The starting design is an 83-residue helical minibinder that lays its second and third helices against 50S ribosomal protein L7 from an unclassified bacterium. Every structure and binding outcome here is a prediction, with no affinity measurements behind it.

Target: MSEVDNQKLLALLGLARRAGKLALGFSAVEQLVRKPGRTMVIAASDMGAAQKSKVQRFENLAGLVDDALTGRQMAAAFGREKLVIAGVNDPGFVKGIKKLLDAPSGGA

Starting binder: SRLRRTVEELHRLAIRLGKEFGMSERVLRRILREIRKEEDPEEIRKIMRQLIEFIILPAEDYEEGSEEAKRELREIMREAERQ

Folding the sequences together gives this model.
Amino acid sequence: MSEVDNQKLLALLGLARRAGKLALGFSAVEQLVRKPGRTMVIAASDMGAAQKSKVQRFENLAGLVDDALTGRQMAAAFGREKLVIAGVNDPGFVKGIKKLLDAPSGGA
Amino acid sequence: SRLRRTVEELHRLAIRLGKEFGMSERVLRRILREIRKEEDPEEIRKIMRQLIEFIILPAEDYEEGSEEAKRELREIMREAERQ
């Protein structure tokens, strides 16, 4: 179940990137969080403790997904050597991610 | 090409459904422009699948028309896969 959900999450994030709506990396996500609108943050499940502390200080989040993707998976998906965090504040993508997370697995 | 015609059908449907479901027209149009720029048919189909899934997820909140909308989008995708 979780591997299928991971692929659907990556597909949504890829689409958000094509739409110009995906923030990649801490600097971009920090800038995004300061804007109006609540940010959905995707954090690598294997993120280090110092990085987790930074994420915990973010305010006004629409949600936090921290158990779906590893840093390796995120980095590979977006052509980065390292990537442990991404964010989106577009209401459509935030809603889509929330619905994906709430859906029963195996929407066969 | 037939795939390009199917992309144009998806464009019209996505804009109509996006309006109906309160989705950003600007976001949808940007994605559709990315599809139109793509020359590789498999990449075109990949982006089409992603867009269709993006639209279908929130459609479940709209009782009227949501099942018809899902059927229309899935038929578009089936047509694209046949080409």

The binder's Val27, Ile31, Phe54 and Leu57 cover a hydrophobic patch formed by target Leu12, Leu15, Ala19 and Phe93. At the rim, binder Glu34 and Glu43 pair with target Arg18, and binder Asp61 with target Lys95 and Lys99. Each step mutates the incumbent, the best binder so far, and is compared with it.

## Step 1: Ile47

Put simply, Ile47→Gly is predicted to make the binder stick less tightly. This helix 3 isoleucine supports target Arg18, whereas glycine only grazes Arg18 and Leu15. The arginine trades binder Glu34 for Glu38 and Gln50, which apparently cannot make up for the missing nonpolar surface.

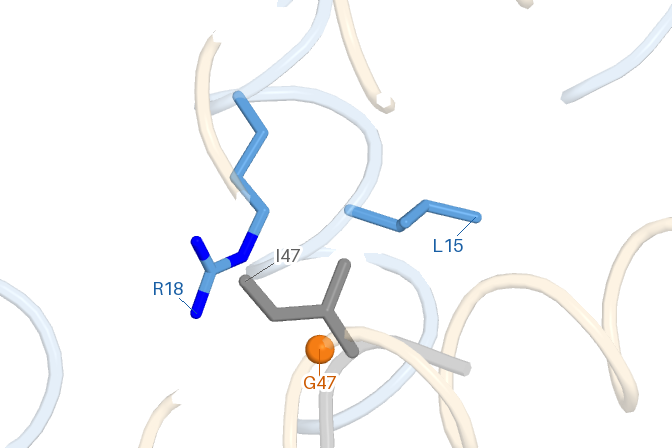
Ile47→Gly beside target Leu15 and Arg18, with the old side chain gray, the new one orange and target residues blue. These views use one predicted model apiece and draw its polar contacts as dashes; only those that persist from model to model count as bonds in the text.

## Step 2: Ile31 and Glu43

On a quick pass, Ile31→Met with Glu43→Gly seems to hurt predicted binding badly. The variant has no reliable placement on the target. Ile31 normally covers target Leu15 and Ala19 from helix 2, and Glu43 pairs with Arg18, so either change could be responsible.

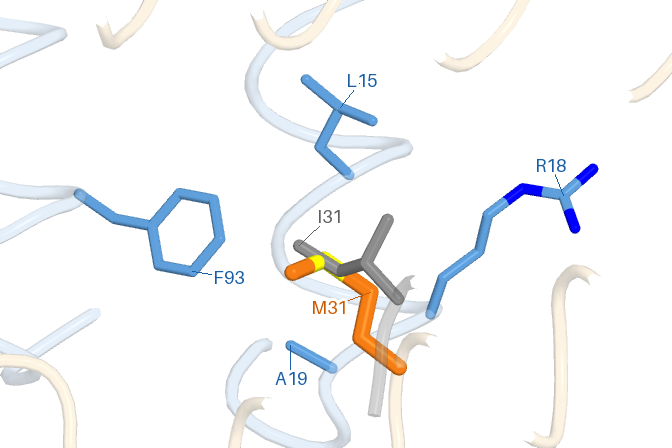
Ile31→Met with target Leu15, Arg18, Ala19 and Phe93.

## Step 3: Ile31 and Tyr62

The Ile31→Val, Tyr62→Trp variant is modelled to engage the target far less strongly than the incumbent, and its position is uncertain. Valine may leave a gap over target Leu15 and Ala19, but the bulkier ring at loop position 62, where tyrosine only brushes target Lys95, could also interfere.

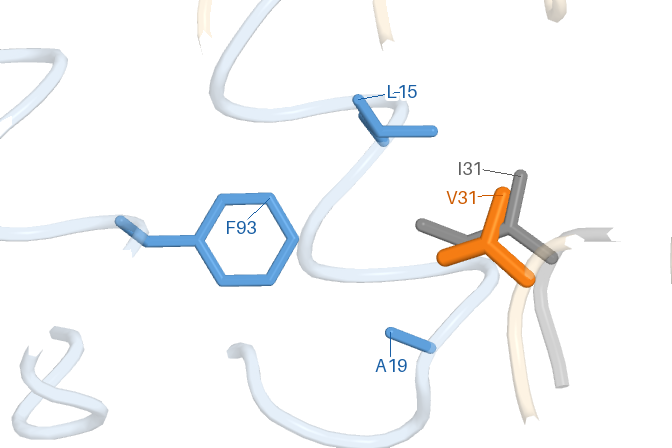
Ile31→Val with target Leu15, Ala19 and Phe93.

## Step 4: Arg30

Arg30→Asp makes the binder bind much worse in the prediction. Aspartate still touches target Ala19 but cannot donate arginine's hydrogen bond to that backbone. Binder Glu34 also loses its salt bridge, and Leu57 loses target Leu12 and Gly96. A short acid probably suits this spot poorly, since carbonyls at a helix end favor positive charge.

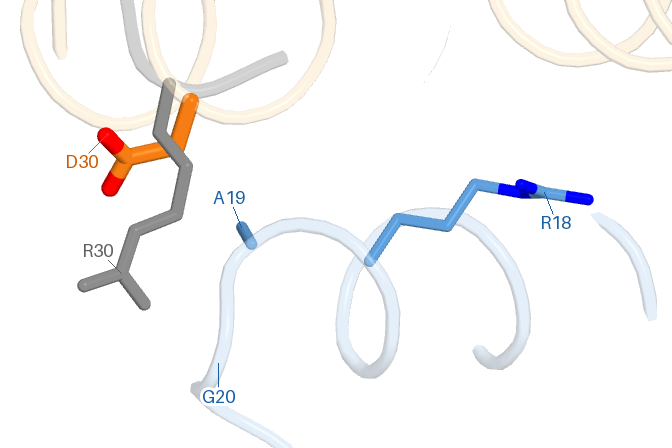
Arg30→Asp with target Arg18, Ala19 and Gly20.

## Step 5: Ile31, Glu53 and Pro58

With Ile31→Pro, Glu53→Asn and Pro58→Tyr in place, the binder is expected to hold the target far more loosely. Pro31 keeps the old contacts and adds target Arg18, Tyr58 hydrogen-bonds to the target's Gly92 backbone, and Asn53 gives up a faint touch on target Lys8. These contacts hardly explain the drop, though proline may strain helix 2.

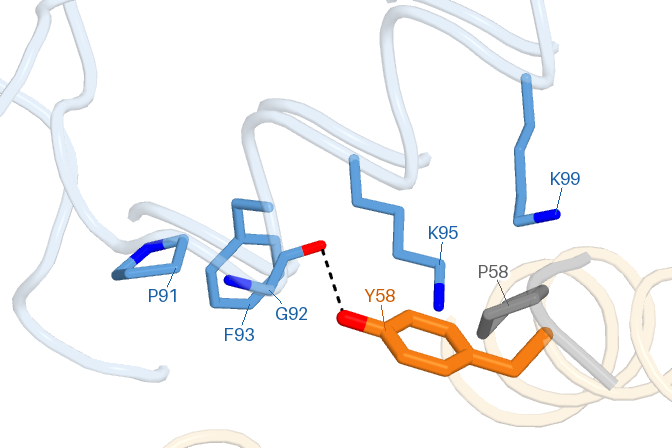
Pro58→Tyr with target Gly92, Lys95 and neighboring residues.

## Step 6: Val27

The Val27→Asp mutation severely compromises predicted affinity. From helix 2, valine rests against target Lys21 and Phe93. Aspartate gains a salt bridge to Lys21 but abandons the aromatic ring and sits near target Asp90. The ion pair seems a poor exchange for nonpolar cover here.

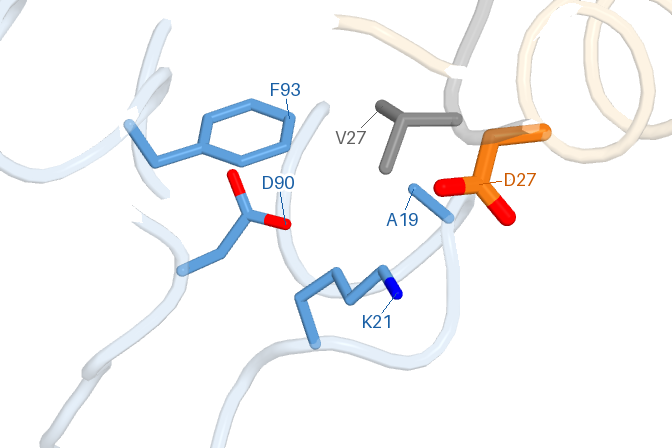
Val27→Asp with target Ala19, Lys21, Asp90 and Phe93.

## Step 7: Ile47 and Phe54

Ile47→Leu with Phe54→Leu should, by computation, make the binder stick less tightly. Leu47 still meets target Arg18. Leu54, in the middle of the patch, retains target Leu12, Leu15 and Phe93 but loses Gly92, while binder Leu57 slips off Leu12. The ring may fill this space better, although the mutations are not separated.

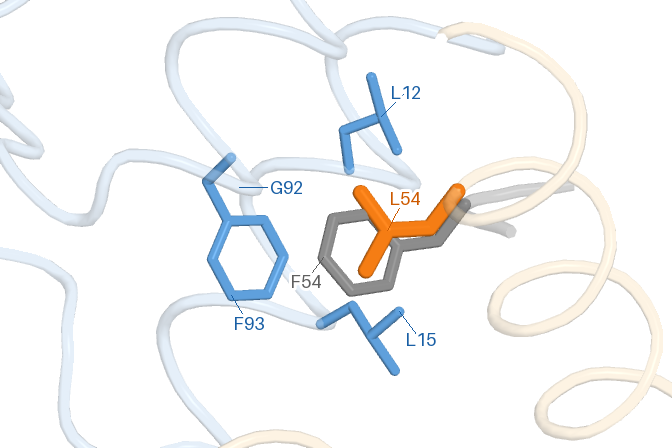
Phe54→Leu with target Leu12, Leu15, Gly92 and Phe93.

## Step 8: Arg30, Leu57 and Asp61

Together, Arg30→Val, Leu57→Tyr and Asp61→Asn appear very harmful to modelled binding. No trustworthy complex emerges. The mutations remove the hydrogen-bond donor at target Ala19, enlarge the side chain facing Leu12 and Gly96, and neutralize the partner of Lys95 and Lys99, so blame cannot be assigned.

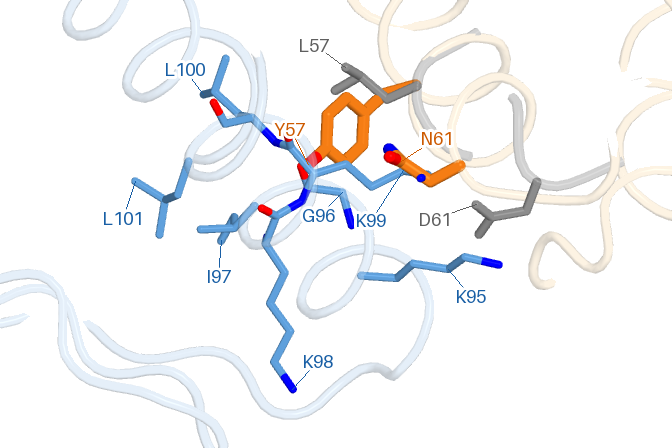
Leu57→Tyr and Asp61→Asn, laid onto the earlier design's pose, beside target Lys95 through Leu101.

## Step 9: Val27 and Leu57

The Val27→His, Leu57→Asn variant is predicted to engage far more weakly than the incumbent. Its docking is unresolved. Both mutations put polar groups where aliphatic ones covered the patch, at target Phe93 and Leu12 respectively, and burying them would plausibly be costly.

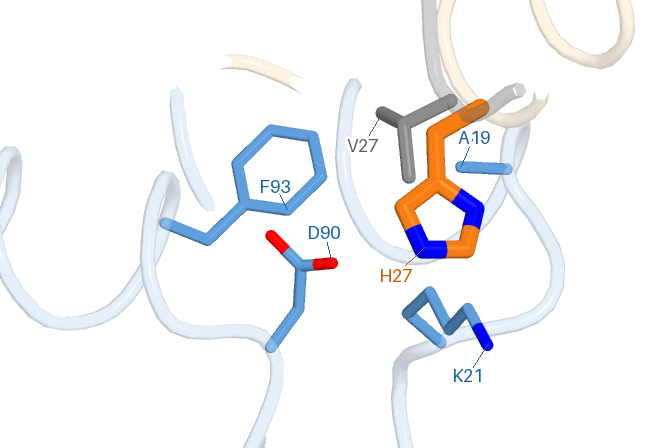
Val27→His with target Ala19, Lys21, Asp90 and Phe93.

## Step 10: Glu53, Leu57 and Tyr62

Glu53→Leu, Leu57→Tyr and Tyr62→Ser leave the binder much worse at binding, as computed. Tyr57 leaves target Leu12, Gly96 and Lys99 for Leu100 and a hydrogen bond to Lys8. Neither Leu53 nor Ser62 makes a lasting contact, and binder Glu34 loses target Arg18. The ring may be too large for leucine's niche.

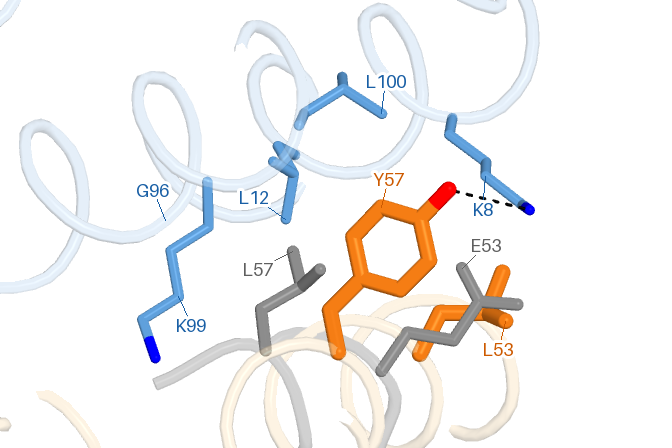
Leu57→Tyr and Glu53→Leu with target Lys8, Leu12, Gly96, Lys99 and Leu100.

## Step 11: Glu34

Once Glu34→Arg is introduced, the predicted grip is far looser. The binder finds no dependable orientation. This lone helix 2 mutation replaces a salt-bridge partner of target Arg18 with another arginine, so repulsion is the natural reading.

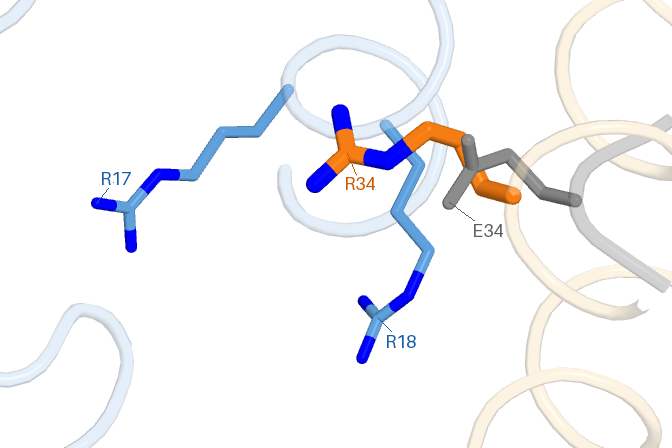
Glu34→Arg with target Arg17 and Arg18.

## Step 12: Ile47 and Glu53

Ile47→Val with Glu53→Arg sharply reduces expected affinity. Again there is no credible complex to inspect. Valine offers target Arg18 less surface, and arginine brings positive charge near target Lys8; either might contribute.

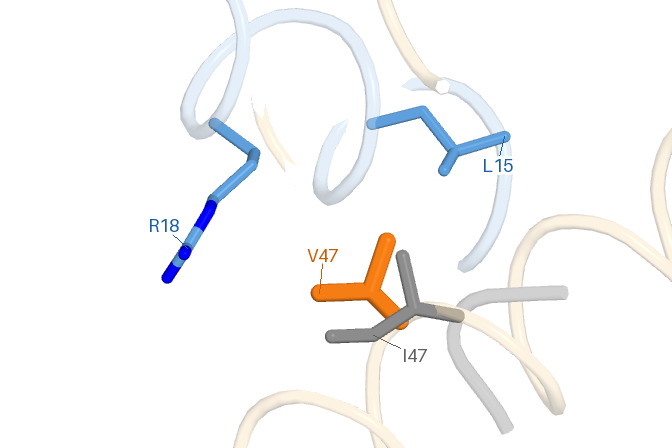
Ile47→Val with target Leu15 and Arg18.

## Step 13: Ile55 and Pro58

In short, Ile55→Leu with Pro58→Arg is predicted to make the binder stick more tightly, and this becomes the incumbent. The contacts do not show why. Position 55 stays off the target, Arg58 sits near the like-charged target Lys95, and binder Leu57 loses target Gly96. Removing proline may relax helix 3, but neither mutation is tested alone.

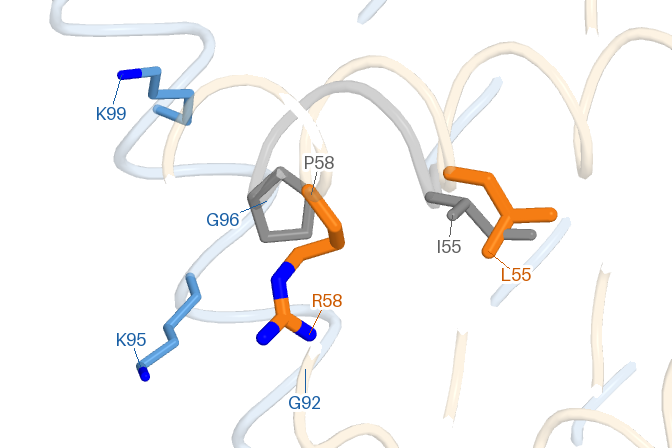
Pro58→Arg and Ile55→Leu with target Gly92, Lys95, Gly96 and Lys99.

## Step 14: Ile47 and Phe54

At first look, Ile47→Glu with Phe54→Ala seems very damaging to computed binding. The model cannot place the binder with any certainty. Alanine presumably leaves a cavity over target Leu12, Leu15 and Phe93, while glutamate replaces the nonpolar support for Arg18.

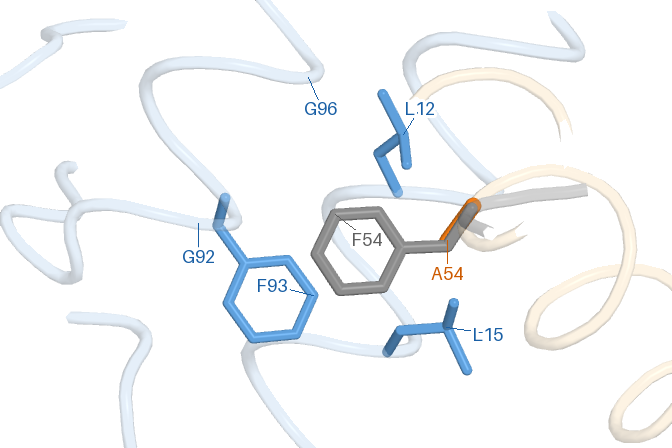
Phe54→Ala with target Leu12, Leu15, Gly92, Phe93 and Gly96.

## Step 15: Ile31, Glu43 and Leu57

The Ile31→Leu, Glu43→Asp, Leu57→Trp variant engages the target much less strongly than the incumbent in the model. Leu31 preserves the old contacts, but the shorter Asp43 no longer holds target Arg18. Trp57 trades target Leu12 for Lys8 and a backbone hydrogen bond to Lys99, echoing tyrosine's displacement. New salt bridges from binder Glu38 and Glu60 do not rescue the combination.

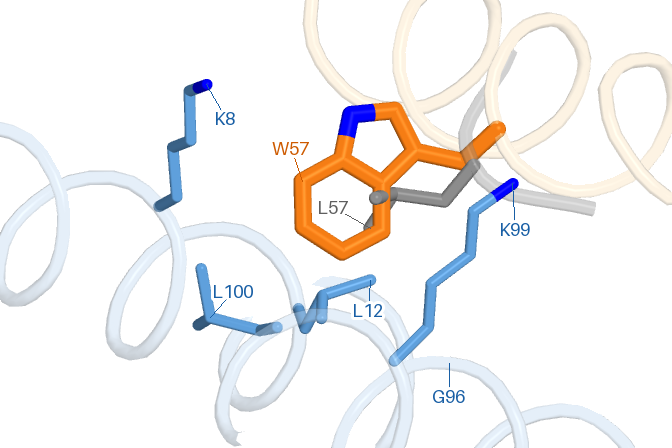
Leu57→Trp with target Lys8, Leu12, Gly96, Lys99 and Leu100.

## Step 16: Glu43, Phe54 and Asp61

Glu43→Tyr, Phe54→Ile and Asp61→Ser make predicted binding far worse. No convincing arrangement remains. The acidic partners of target Arg18 and Lys99 disappear along with the central ring, so both rim and core probably suffer.

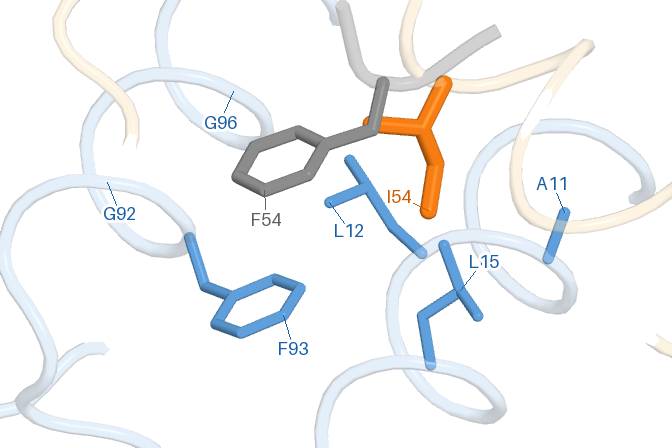
Phe54→Ile with target Leu12, Leu15, Phe93 and neighboring residues.

## Step 17: Ser24, Arg30 and Leu32

With Ser24→Asp, Arg30→Lys and Leu32→Gly, the binder is expected to bind more tightly, and these mutations are carried forward. Lys30 keeps the positive charge and the contact with target Ala19, though not arginine's backbone hydrogen bond, by now to Arg18. Gly32 stays off the target, and loop residue Asp24 approaches target Asp90, so that like charge is evidently tolerable.

The gains lie elsewhere: binder Glu38 pairs with target Arg18, Glu53 meets Lys8, and Arg58 reaches Gly92. The binder may have settled differently, but no single mutation earns the credit.

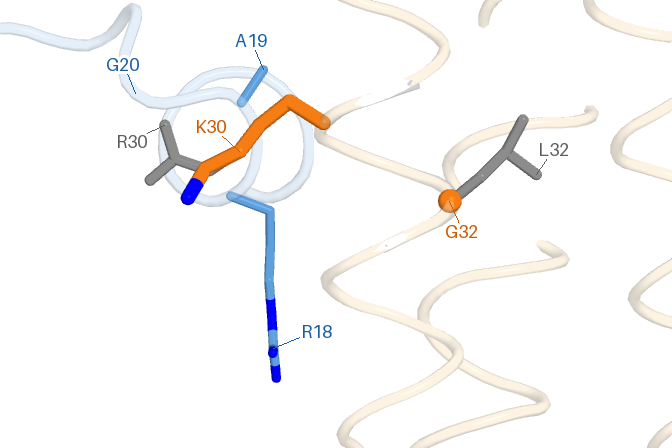
Arg30→Lys and Leu32→Gly with target Arg18, Ala19 and Gly20.

## Step 18: Glu53

The Glu53→Leu mutation boosts predicted affinity and joins the incumbent. Glutamate lies against target Lys8; leucine keeps that contact and adds Leu12, probably extending the hydrophobic seal along helix 3. The same mutation made no stable contact beside Tyr57 in step 10, so its value likely depends on the surrounding residues.

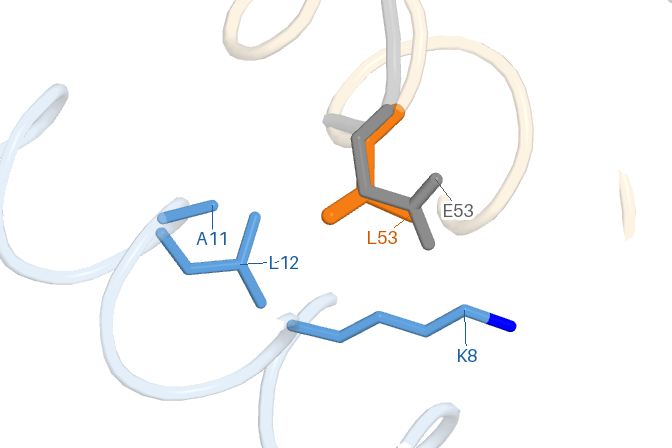
Glu53→Leu with target Lys8, Ala11 and Leu12.

## Step 19: Glu38, Leu51 and Phe54

Glu38→Lys, Leu51→Phe and Phe54→Tyr leave the binder sticking about as before in the prediction, so the incumbent stays. Phe51 still touches target Leu15, and Tyr54 keeps all of phenylalanine's partners. Loop residue Lys38 faces target Arg18 with like charge, and binder Glu34 loses its salt bridge too. The larger side chains might offset those losses, but the contacts do not settle it.

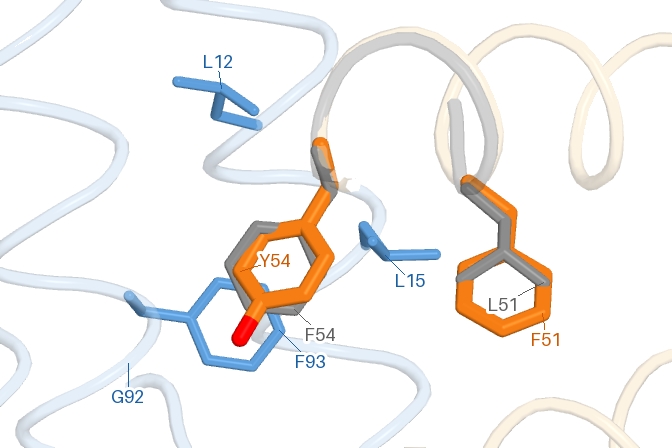
Phe54→Tyr and Leu51→Phe with target Leu12, Leu15, Gly92 and Phe93.

## The final design

The best design comes from step 18 and carries Ser24→Asp, Arg30→Lys, Leu32→Gly, Glu53→Leu, Ile55→Leu and Pro58→Arg. It is predicted to bind far better than the start, with a confidently modelled interface.

Final binder: SRLRRTVEELHRLAIRLGKEFGMDERVLRKIGREIRKEEDPEEIRKIMRQLILFLILRAEDYEEGSEEAKRELREIMREAERQ

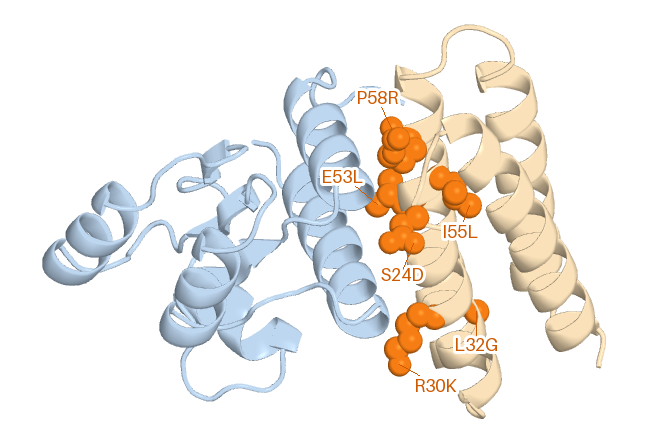
The whole final complex, with the target pale blue, the binder pale orange and side chains that differ from the start as orange spheres.

The predictions favor a closely fitted nonpolar face over the target's Leu12, Leu15, Ala19 and Phe93. On the binder, that means an aromatic ring at 54, valine at 27, isoleucine at 31 and 47, and leucine at 53 and 57. Around it they favor acids at 34 and 43 for target Arg18, with Glu38 apparently more dispensable, an acid at 61 for target Lys99, and a long basic side chain at 30 beside target Ala19.

The clearest things to avoid, each tested alone, are aspartate at 27 or 30, arginine at 34 and glycine at 47. Replacing Ile31, shrinking Phe54, and putting a bulky or polar residue at 57 also fare poorly, though only in combinations. Like charges at the periphery can be tolerated, whereas new polar contacts do not appear to compensate for lost hydrophobic packing.